Student: The target is an HTH marR-type domain-containing protein from Actinomycetes: MASKKMGVSTTGDWDTWLRFFATGLAASARDTEARLLELLAVQTRSKERIRQARLRADNAMRLVDFALDRPIFTVRQVERALEVTCPRANSLVRQLVDLGILRQFDEGSCSREFAAPDVVAVLLRP

The starting minibinder is: MENLSPQMQRVMLKIFTMHLIPFFDRAMKAVDKDGSLSEEEKEELKSIFNDMKKDTEEIYRELN

Modelled complex:
């Protein structure tokens, strides 16, 4: 059973493995912070486009925030999340497509899918 | 990054867990290459990293 313990006390490499692990965690945390800052910038730009277009802002702004959390979605999900009617959800999504904030992305589906391409790009950045 | 909304906290956790999973894979590969470890030590370390990876994957699934 003593051999089941990691041989940290006998190899002399334990400090190396702790450093590797801590360095990897720190790098992951820094990358996460950088992506969050990029998403906040996307949020700011998107909300500014909504203001400049003089849209009725409250639900359009809420759709931007929804897309930060769920960047690929259907109109039904928007209805549910924002608690609006189907015609209202369709109108909001179309408004943001016209502003370049969203893009339609469905193929051969009964449910149309939309994406926030700037959000997707942040998440998929190498 | 001080006081994130609950929504942005969830987004942060999604990003963090998504990046940790491949880190654990890299750690297990590094264990295999370490010439100073016995085969038993390699297996123990890889088991630990694999368990951490599985727990992280579960958290990621729960966020989605």
């Amino acid at each position: 059973m003593a051999s089941k313990k990691m041989g940290v006390s006998t190899t002399g490499d334990w400090d190396t493995w702790l450093r590797f692990f801590a360095t990897g965690l720190a790098a992951s945390a820094r990358d996460t912070e950088a992506r969050l800052l990029e998403l906040l910038a996307v949020q700011t730009r998107s909300k500014e486009r909504i203001r400049q277009a003089r849209l009725r802002a409250d639900n359009a702004m809420r759709l931007v925030d929804f897309a930060l959390d769920r960047p690929i979605f259907t109109v039904r999900q928007v209805e549910r999340a924002l608690e609006v009617t189907c015609p209202r959800a369709n109108s909001l999504v179309r408004q943001l497509v016209d502003l370049g904030i969203l893009r339609q992305f469905d193929e051969g589906s009964c449910s149309r899918e939309f994406a926030a391409p700037d959000v997707v790009a942040v998440l998929l950045r190498p | 990054m001080e006081n994130l909304s609950p929504q942005m906290q969830r987004v942060m956790l999604k990003i963090f867990t998504m990046h940790l999973i491949p880190f654990f894979d890299r750690a297990m590969k590094a264990v295999d290459k370490d010439g100073s470890l016995s085969e038993e030590e390699k297996e123990e370390l890889k088991s630990i990293f694999n368990d951490m990876k599985k727990d992280t994957e579960e958290i990621y699934r729960e966020l989605n």

Tutor: Every structure and outcome here is a model's prediction, not a measurement, and real binding may differ.

Student: The first trial is F49E. In the binder's second helix, Phe49 packs against target Trp17 and Phe21.

Tutor: Predicted affinity falls sharply, and the model cannot place the binder with confidence. A charged carboxylate probably suits this aromatic patch poorly.

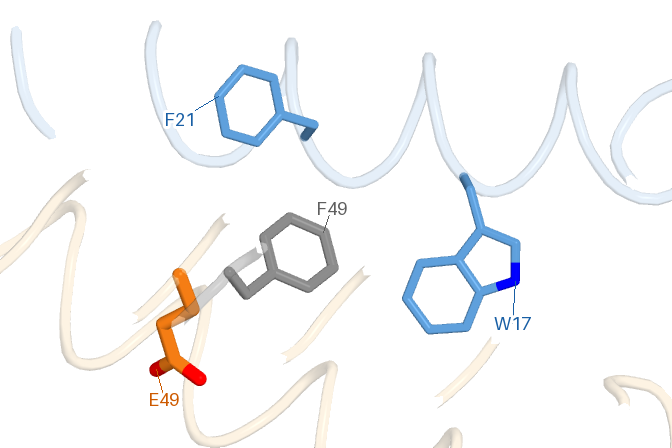
F49E laid onto the earlier design's pose beside target Trp17 and Phe21, with the old side chain gray, the new one orange and target residues blue. In every panel, a dashed line is a polar contact in that particular model; a bond that most other predictions lack is treated as absent in the text.

Student: What about M12Y with K14Y, in the first helix? Met12 touches target Leu36, while Lys14 forms a salt bridge and a backbone hydrogen bond with target Asp69.

Tutor: The pair is computed to be unfavorable, and the pose is uncertain. Tyrosine cannot supply the salt bridge and may crowd position 12.

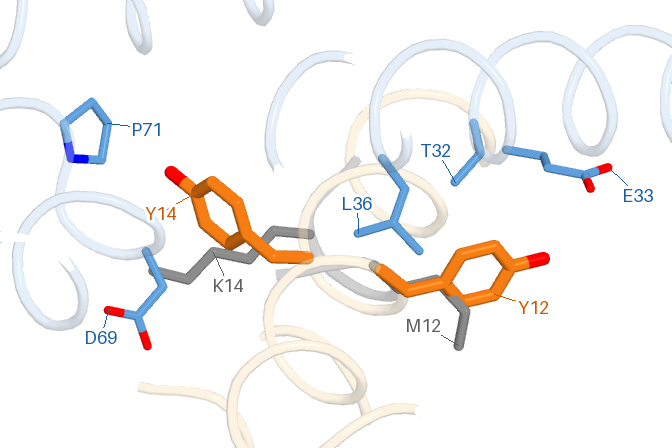
M12Y and K14Y near target Leu36 and Asp69.

Student: And E44R with I48K? In the second helix, Glu44 grazes target Lys5, Met6 and Gly7, and Ile48 has no steady partner.

Tutor: Predicted affinity is essentially unchanged. Neither new side chain engages the target consistently, which may explain the tolerance.

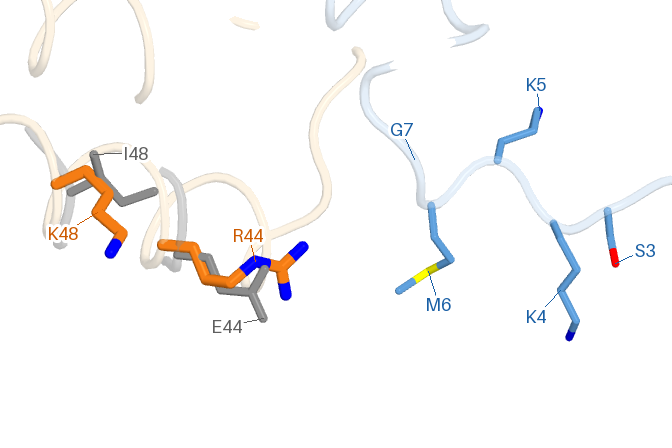
E44R and I48K near target Lys5, Met6 and Gly7.

Student: Next come M12A and S36K. Met12 contacts target Leu36, and Ser36, in the binder's connecting loop, hydrogen-bonds to target Asp13.

Tutor: This is a predicted gain and becomes the best design so far. Ala12 still reaches target Leu36, while Lys36 gives up the hydrogen bond and brushes target Thr11. A smaller residue at 12 may fit more easily, but either substitution could be responsible.

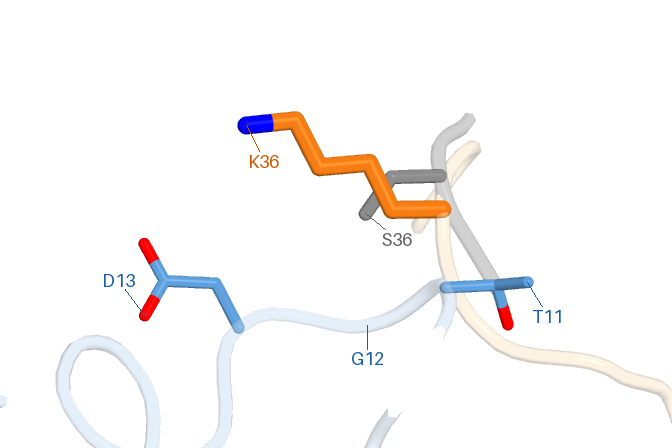
S36K near target Thr11 and Asp13.

Student: What does R10K do? Arg10, in the first helix, forms a salt bridge with target Asp69.

Tutor: It scores about level with the best design so far. Lysine keeps the bridge, so either positive side chain seems adequate.

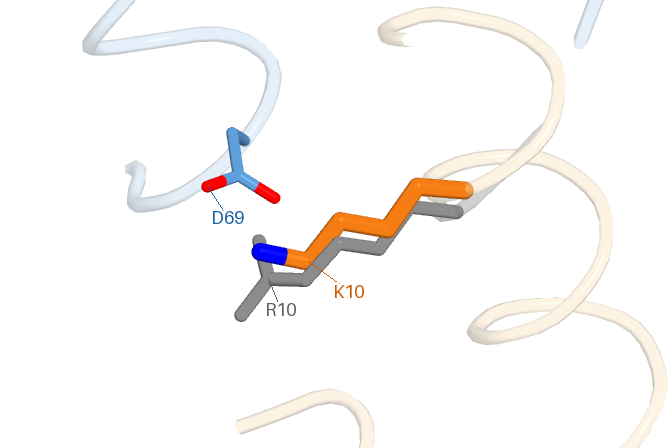
R10K beside target Asp69.

Student: How about F23I with I48S? Phe23, in the first helix, rests on target Phe20, Phe21 and Gly24, and Ile48 now contacts target Met6.

Tutor: They are expected to reduce affinity. Ile23 misses target Phe20, Ser48 only skims target Lys5 and Met6, and binder Asp34 loses its hydrogen bond to target Trp17. Thinner hydrophobic packing is a plausible cause.

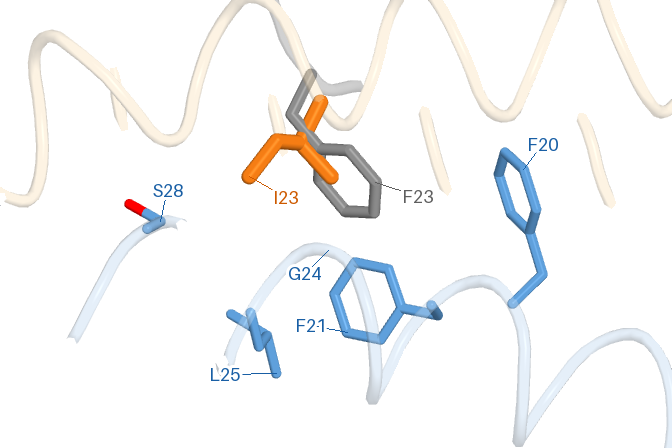
F23I near target Phe20, Phe21 and Gly24.

Student: What of L4E with D34P? Leu4, near the N-terminus, grazes target Leu36. The loop's Asp34 packs against target Trp17 and hydrogen-bonds to it.

Tutor: The predicted loss is large. Glu4 remains peripheral, Pro34 has no steady contact, and binder Met1 leaves target Glu33 and Leu36. Proline cannot accept the tryptophan's hydrogen bond through its side chain and may distort the loop, though Glu4 could contribute too.

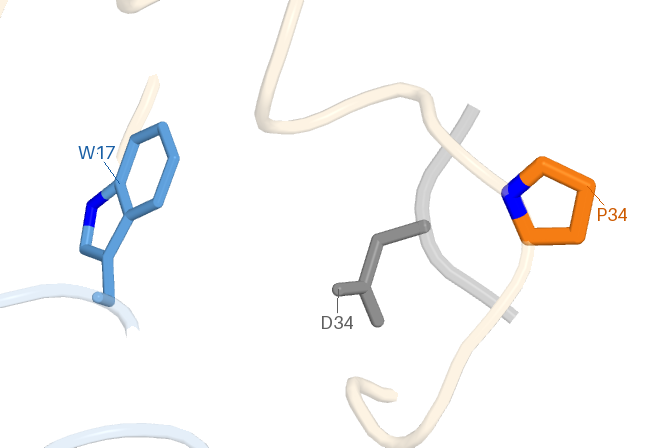
D34P beside target Trp17.

Student: And A12L with E41Q? Ala12 touches target Leu36, while Glu41, in the second helix, brushes target Ser9 and Thr11.

Tutor: This scores below the best design so far. Leu12 adds contact with target Thr32, and Gln41 stays marginal. Crowding at 12 or the lost charge at 41 might be the cost.

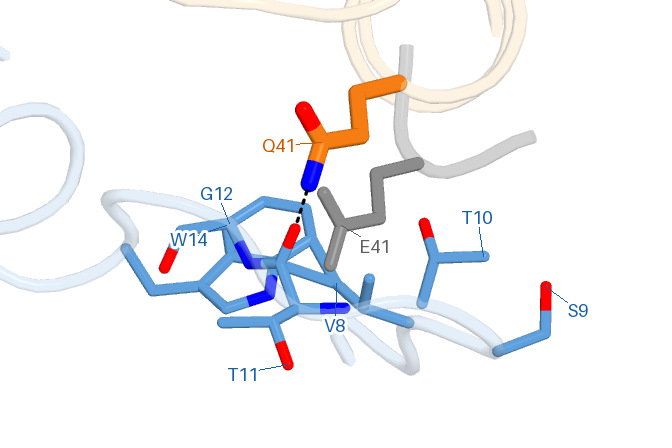
E41Q near target Val8, Thr10 and Thr11.

Student: What happens with L20V? Leu20, in the first helix, lies against target Leu25.

Tutor: Predicted affinity hardly moves. Valine only grazes target Leu25 and Ser28, suggesting that close packing here is dispensable.

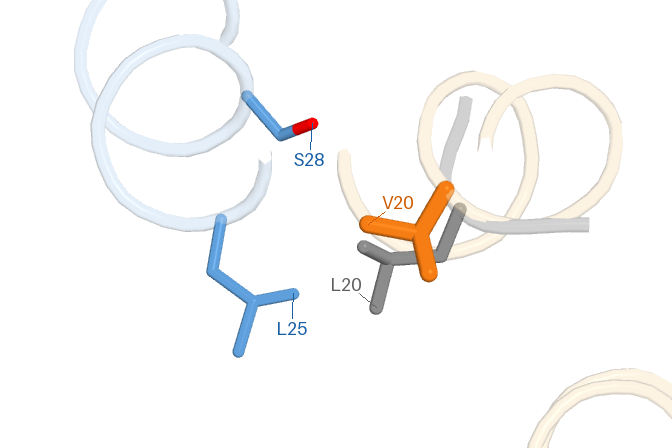
L20V near target Leu25 and Ser28.

Student: Then L20M with E43D? Leu20 has that same contact, and Glu43, in the second helix, has none that persists.

Tutor: The pair is computed to be neutral. Met20 packs against target Leu25 and Ser28, while Asp43 stays uninvolved. Both substitutions largely preserve the original chemistry.

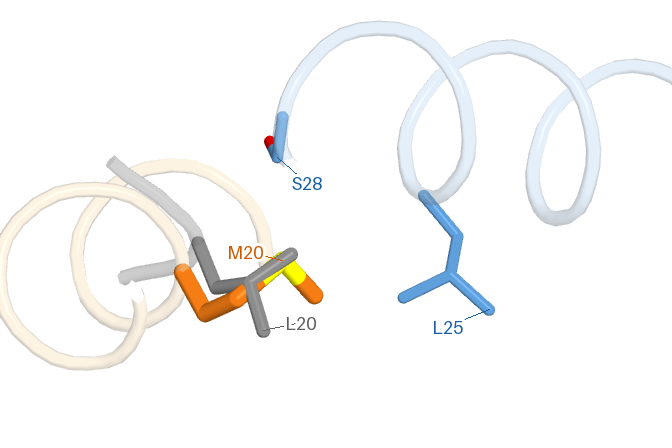
L20M near target Leu25 and Ser28.

Student: What about H19N? His19, in the first helix, contacts target Asp31 and Arg35 and hydrogen-bonds to the aspartate.

Tutor: Predicted affinity rises, making this the best design so far. Asn19 packs against target Ser28 and hydrogen-bonds to target Asp31 and Thr32. Its compact amide, both donor and acceptor, apparently fits this polar patch better.

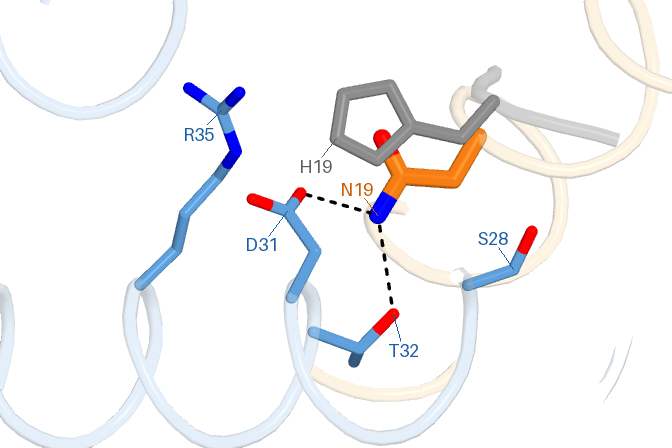
H19N among target Ser28, Asp31, Thr32 and Arg35.

Student: Now A12F with N19W? Ala12 sits on target Leu36, and Asn19 makes those polar contacts.

Tutor: Together they are computed to be strongly unfavorable. Phe12 touches target Thr32 and Leu36, while Trp19 lies against target Arg35 without asparagine's hydrogen bonds. Both bulk and lost polar pairing probably matter.

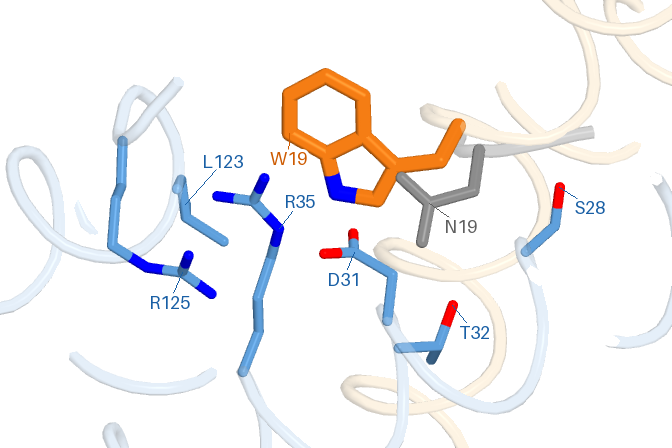
N19W near target Asp31, Thr32 and Arg35.

Student: How do L20Q and L37F fare? Leu20 contacts target Leu25, and the loop's Leu37 contacts target Trp17.

Tutor: They score far below the best design so far. Gln20 hydrogen-bonds to target Ser28 and Phe37 adds target Trp14, but binder Met8, Phe16 and Phe23 each lose some packing. Either substitution may shift the binder's seating.

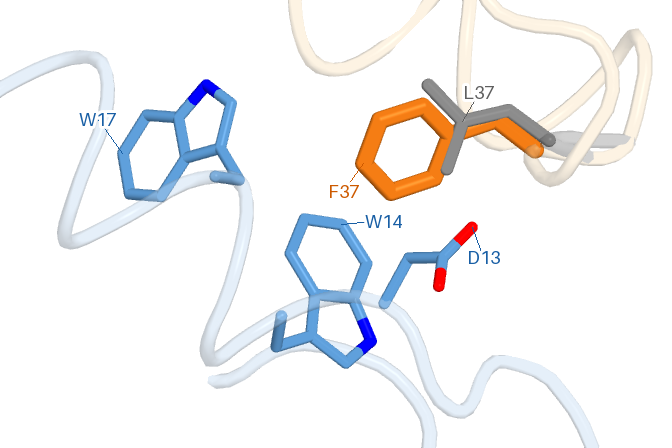
L37F near target Trp14 and Trp17.

Student: And Q7A with F16A, both in the first helix? Gln7 hydrogen-bonds to the backbone of target Asp65. Phe16 covers target Leu25, Ser28, Ala29 and Thr32.

Tutor: That is a predicted loss. Ala7 has no steady contact, and Ala16 scarcely reaches target Thr32. Removing the ring's broad packing is a likely cause, although the substitutions are not separated.

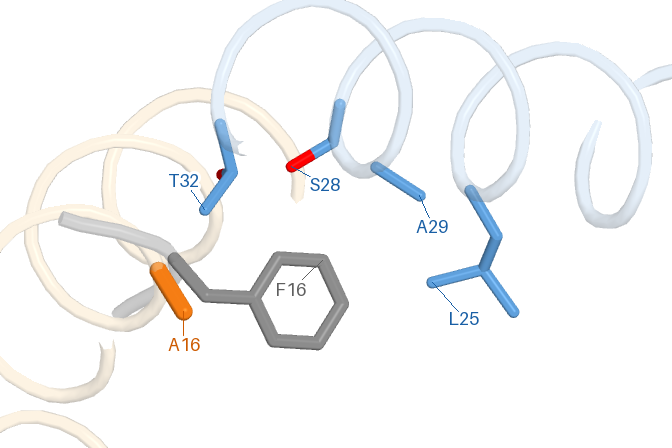
F16A near target Leu25, Ser28, Ala29 and Thr32.

Student: What does I15W do? Ile15, in the first helix, nestles among target Thr32, Arg35 and Leu123.

Tutor: It is expected to reduce affinity greatly. Trp15 reaches target Leu39 and Val122 but leaves Thr32, and binder Met8 loses target Leu36. The indole seems too large for this spot.

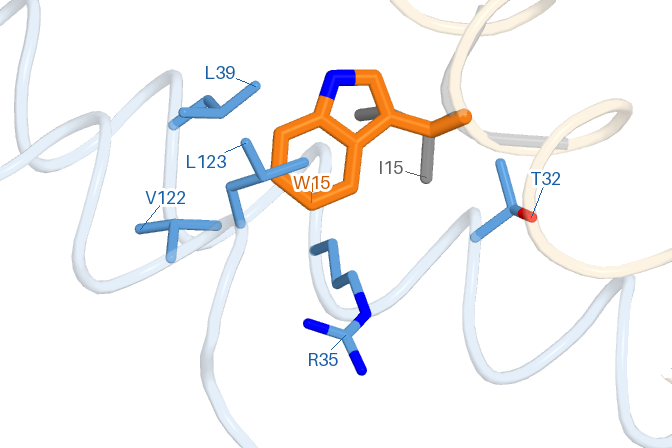
I15W among target Thr32, Arg35, Leu39, Val122 and Leu123.

Student: What about F16Y with A30N? Phe16 spans target Leu25, Ser28, Ala29 and Thr32, and Ala30, late in the first helix, touches target Trp17.

Tutor: Predicted affinity falls. Tyr16 loses target Leu25, while Asn30 contacts target Trp17 and Phe20. Both put polar groups near hydrophobic surfaces, which may be costly.

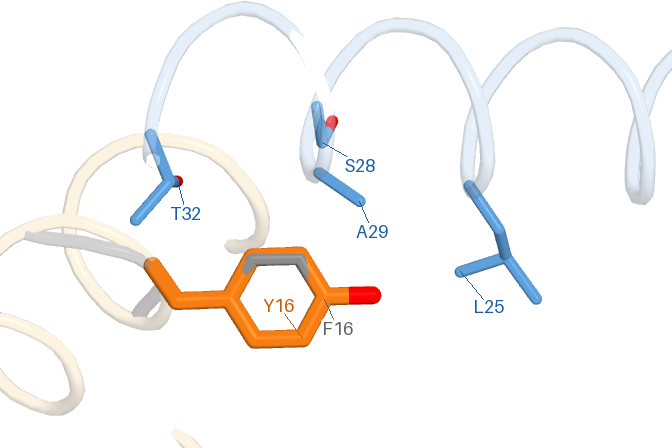
F16Y near target Leu25, Ser28, Ala29 and Thr32.

Student: Next, Q7L with V31A? Gln7 bonds to target Asp65's backbone, and Val31, ending the first helix, packs against target Trp17.

Tutor: These are computed to be favorable and join the best design so far. Leu7 packs against target Asp65, and Ala31 retains target Trp17. Binder Val11 gains target Leu36 as Leu4 and Met8 lose it, and binder Asn64 gains a backbone hydrogen bond with target Arg70. The binder may settle better, but neither substitution can be credited alone.

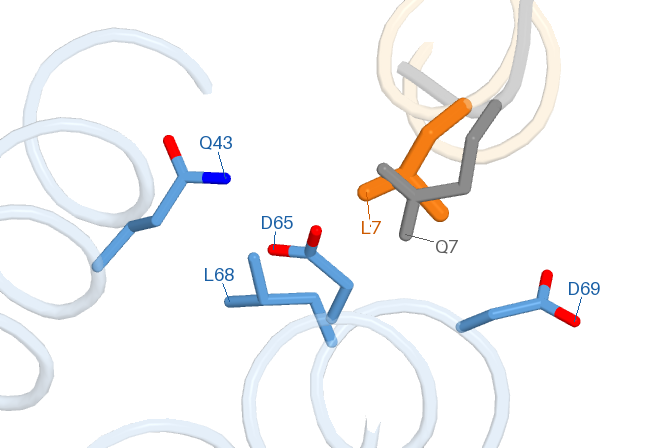
Q7L near target Asp65, Leu68 and Asp69.

Student: And F24Y with E41Q? Phe24, in the first helix, now just brushes target Phe21, and Glu41 has no steady partner.

Tutor: The pair is expected to reduce affinity. Tyr24 stays marginal and Gln41 hydrogen-bonds to target Thr10, while binder Val11 loses target Leu36 and binder Asn19 loses target Ser28. E41Q has accompanied predicted losses twice, but never on its own.

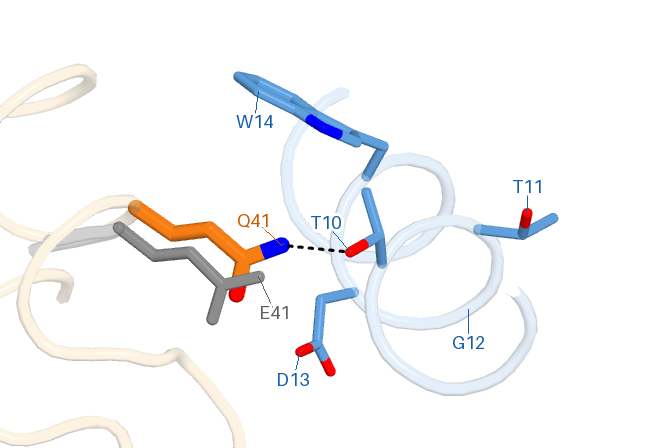
E41Q near target Thr10 and Thr11.

Student: Which design is best overall?

Tutor: The one carrying Q7L, M12A, H19N, V31A and S36K. It scores far above the start, with a confidently predicted interface: MENLSPLMQRVALKIFTMNLIPFFDRAMKAADKDGKLSEEEKEELKSIFNDMKKDTEEIYRELN

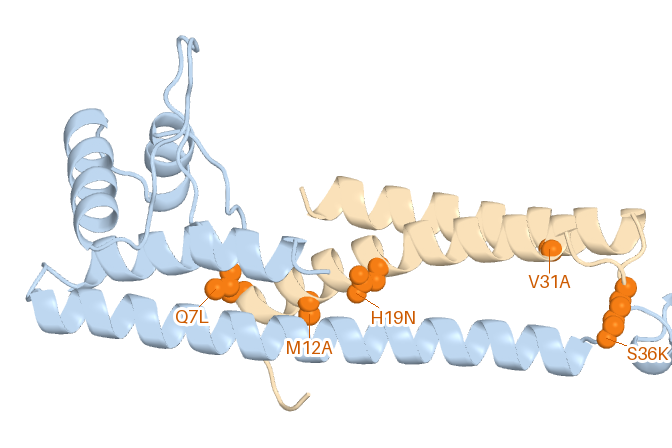
The final complex, with the target pale blue, the binder pale orange and side chains that differ from the start as orange spheres.

Student: What does this target want from a binder?

Tutor: The predictions favor hydrophobic cover for target Trp17, Phe20 and Phe21, supplied by binder Phe23, Leu37 and Phe49, with Asp34 hydrogen-bonding to the tryptophan. Along the binder's first helix, they favor a medium aliphatic residue at 15, phenylalanine at 16, a compact amide at 19, and positive charges at 10 and 14 facing target Asp69. Ala12, Lys36, Leu7 and Ala31 are supported only in pairs, while position 20 accepts leucine, valine or methionine.

The clearest things to avoid are negative charge at 49 and tryptophan at 15. Paired trials also caution against bulk at 12 or 19 and proline at 34. Extra contacts often accompany predicted losses here, so fit appears to matter more than reach.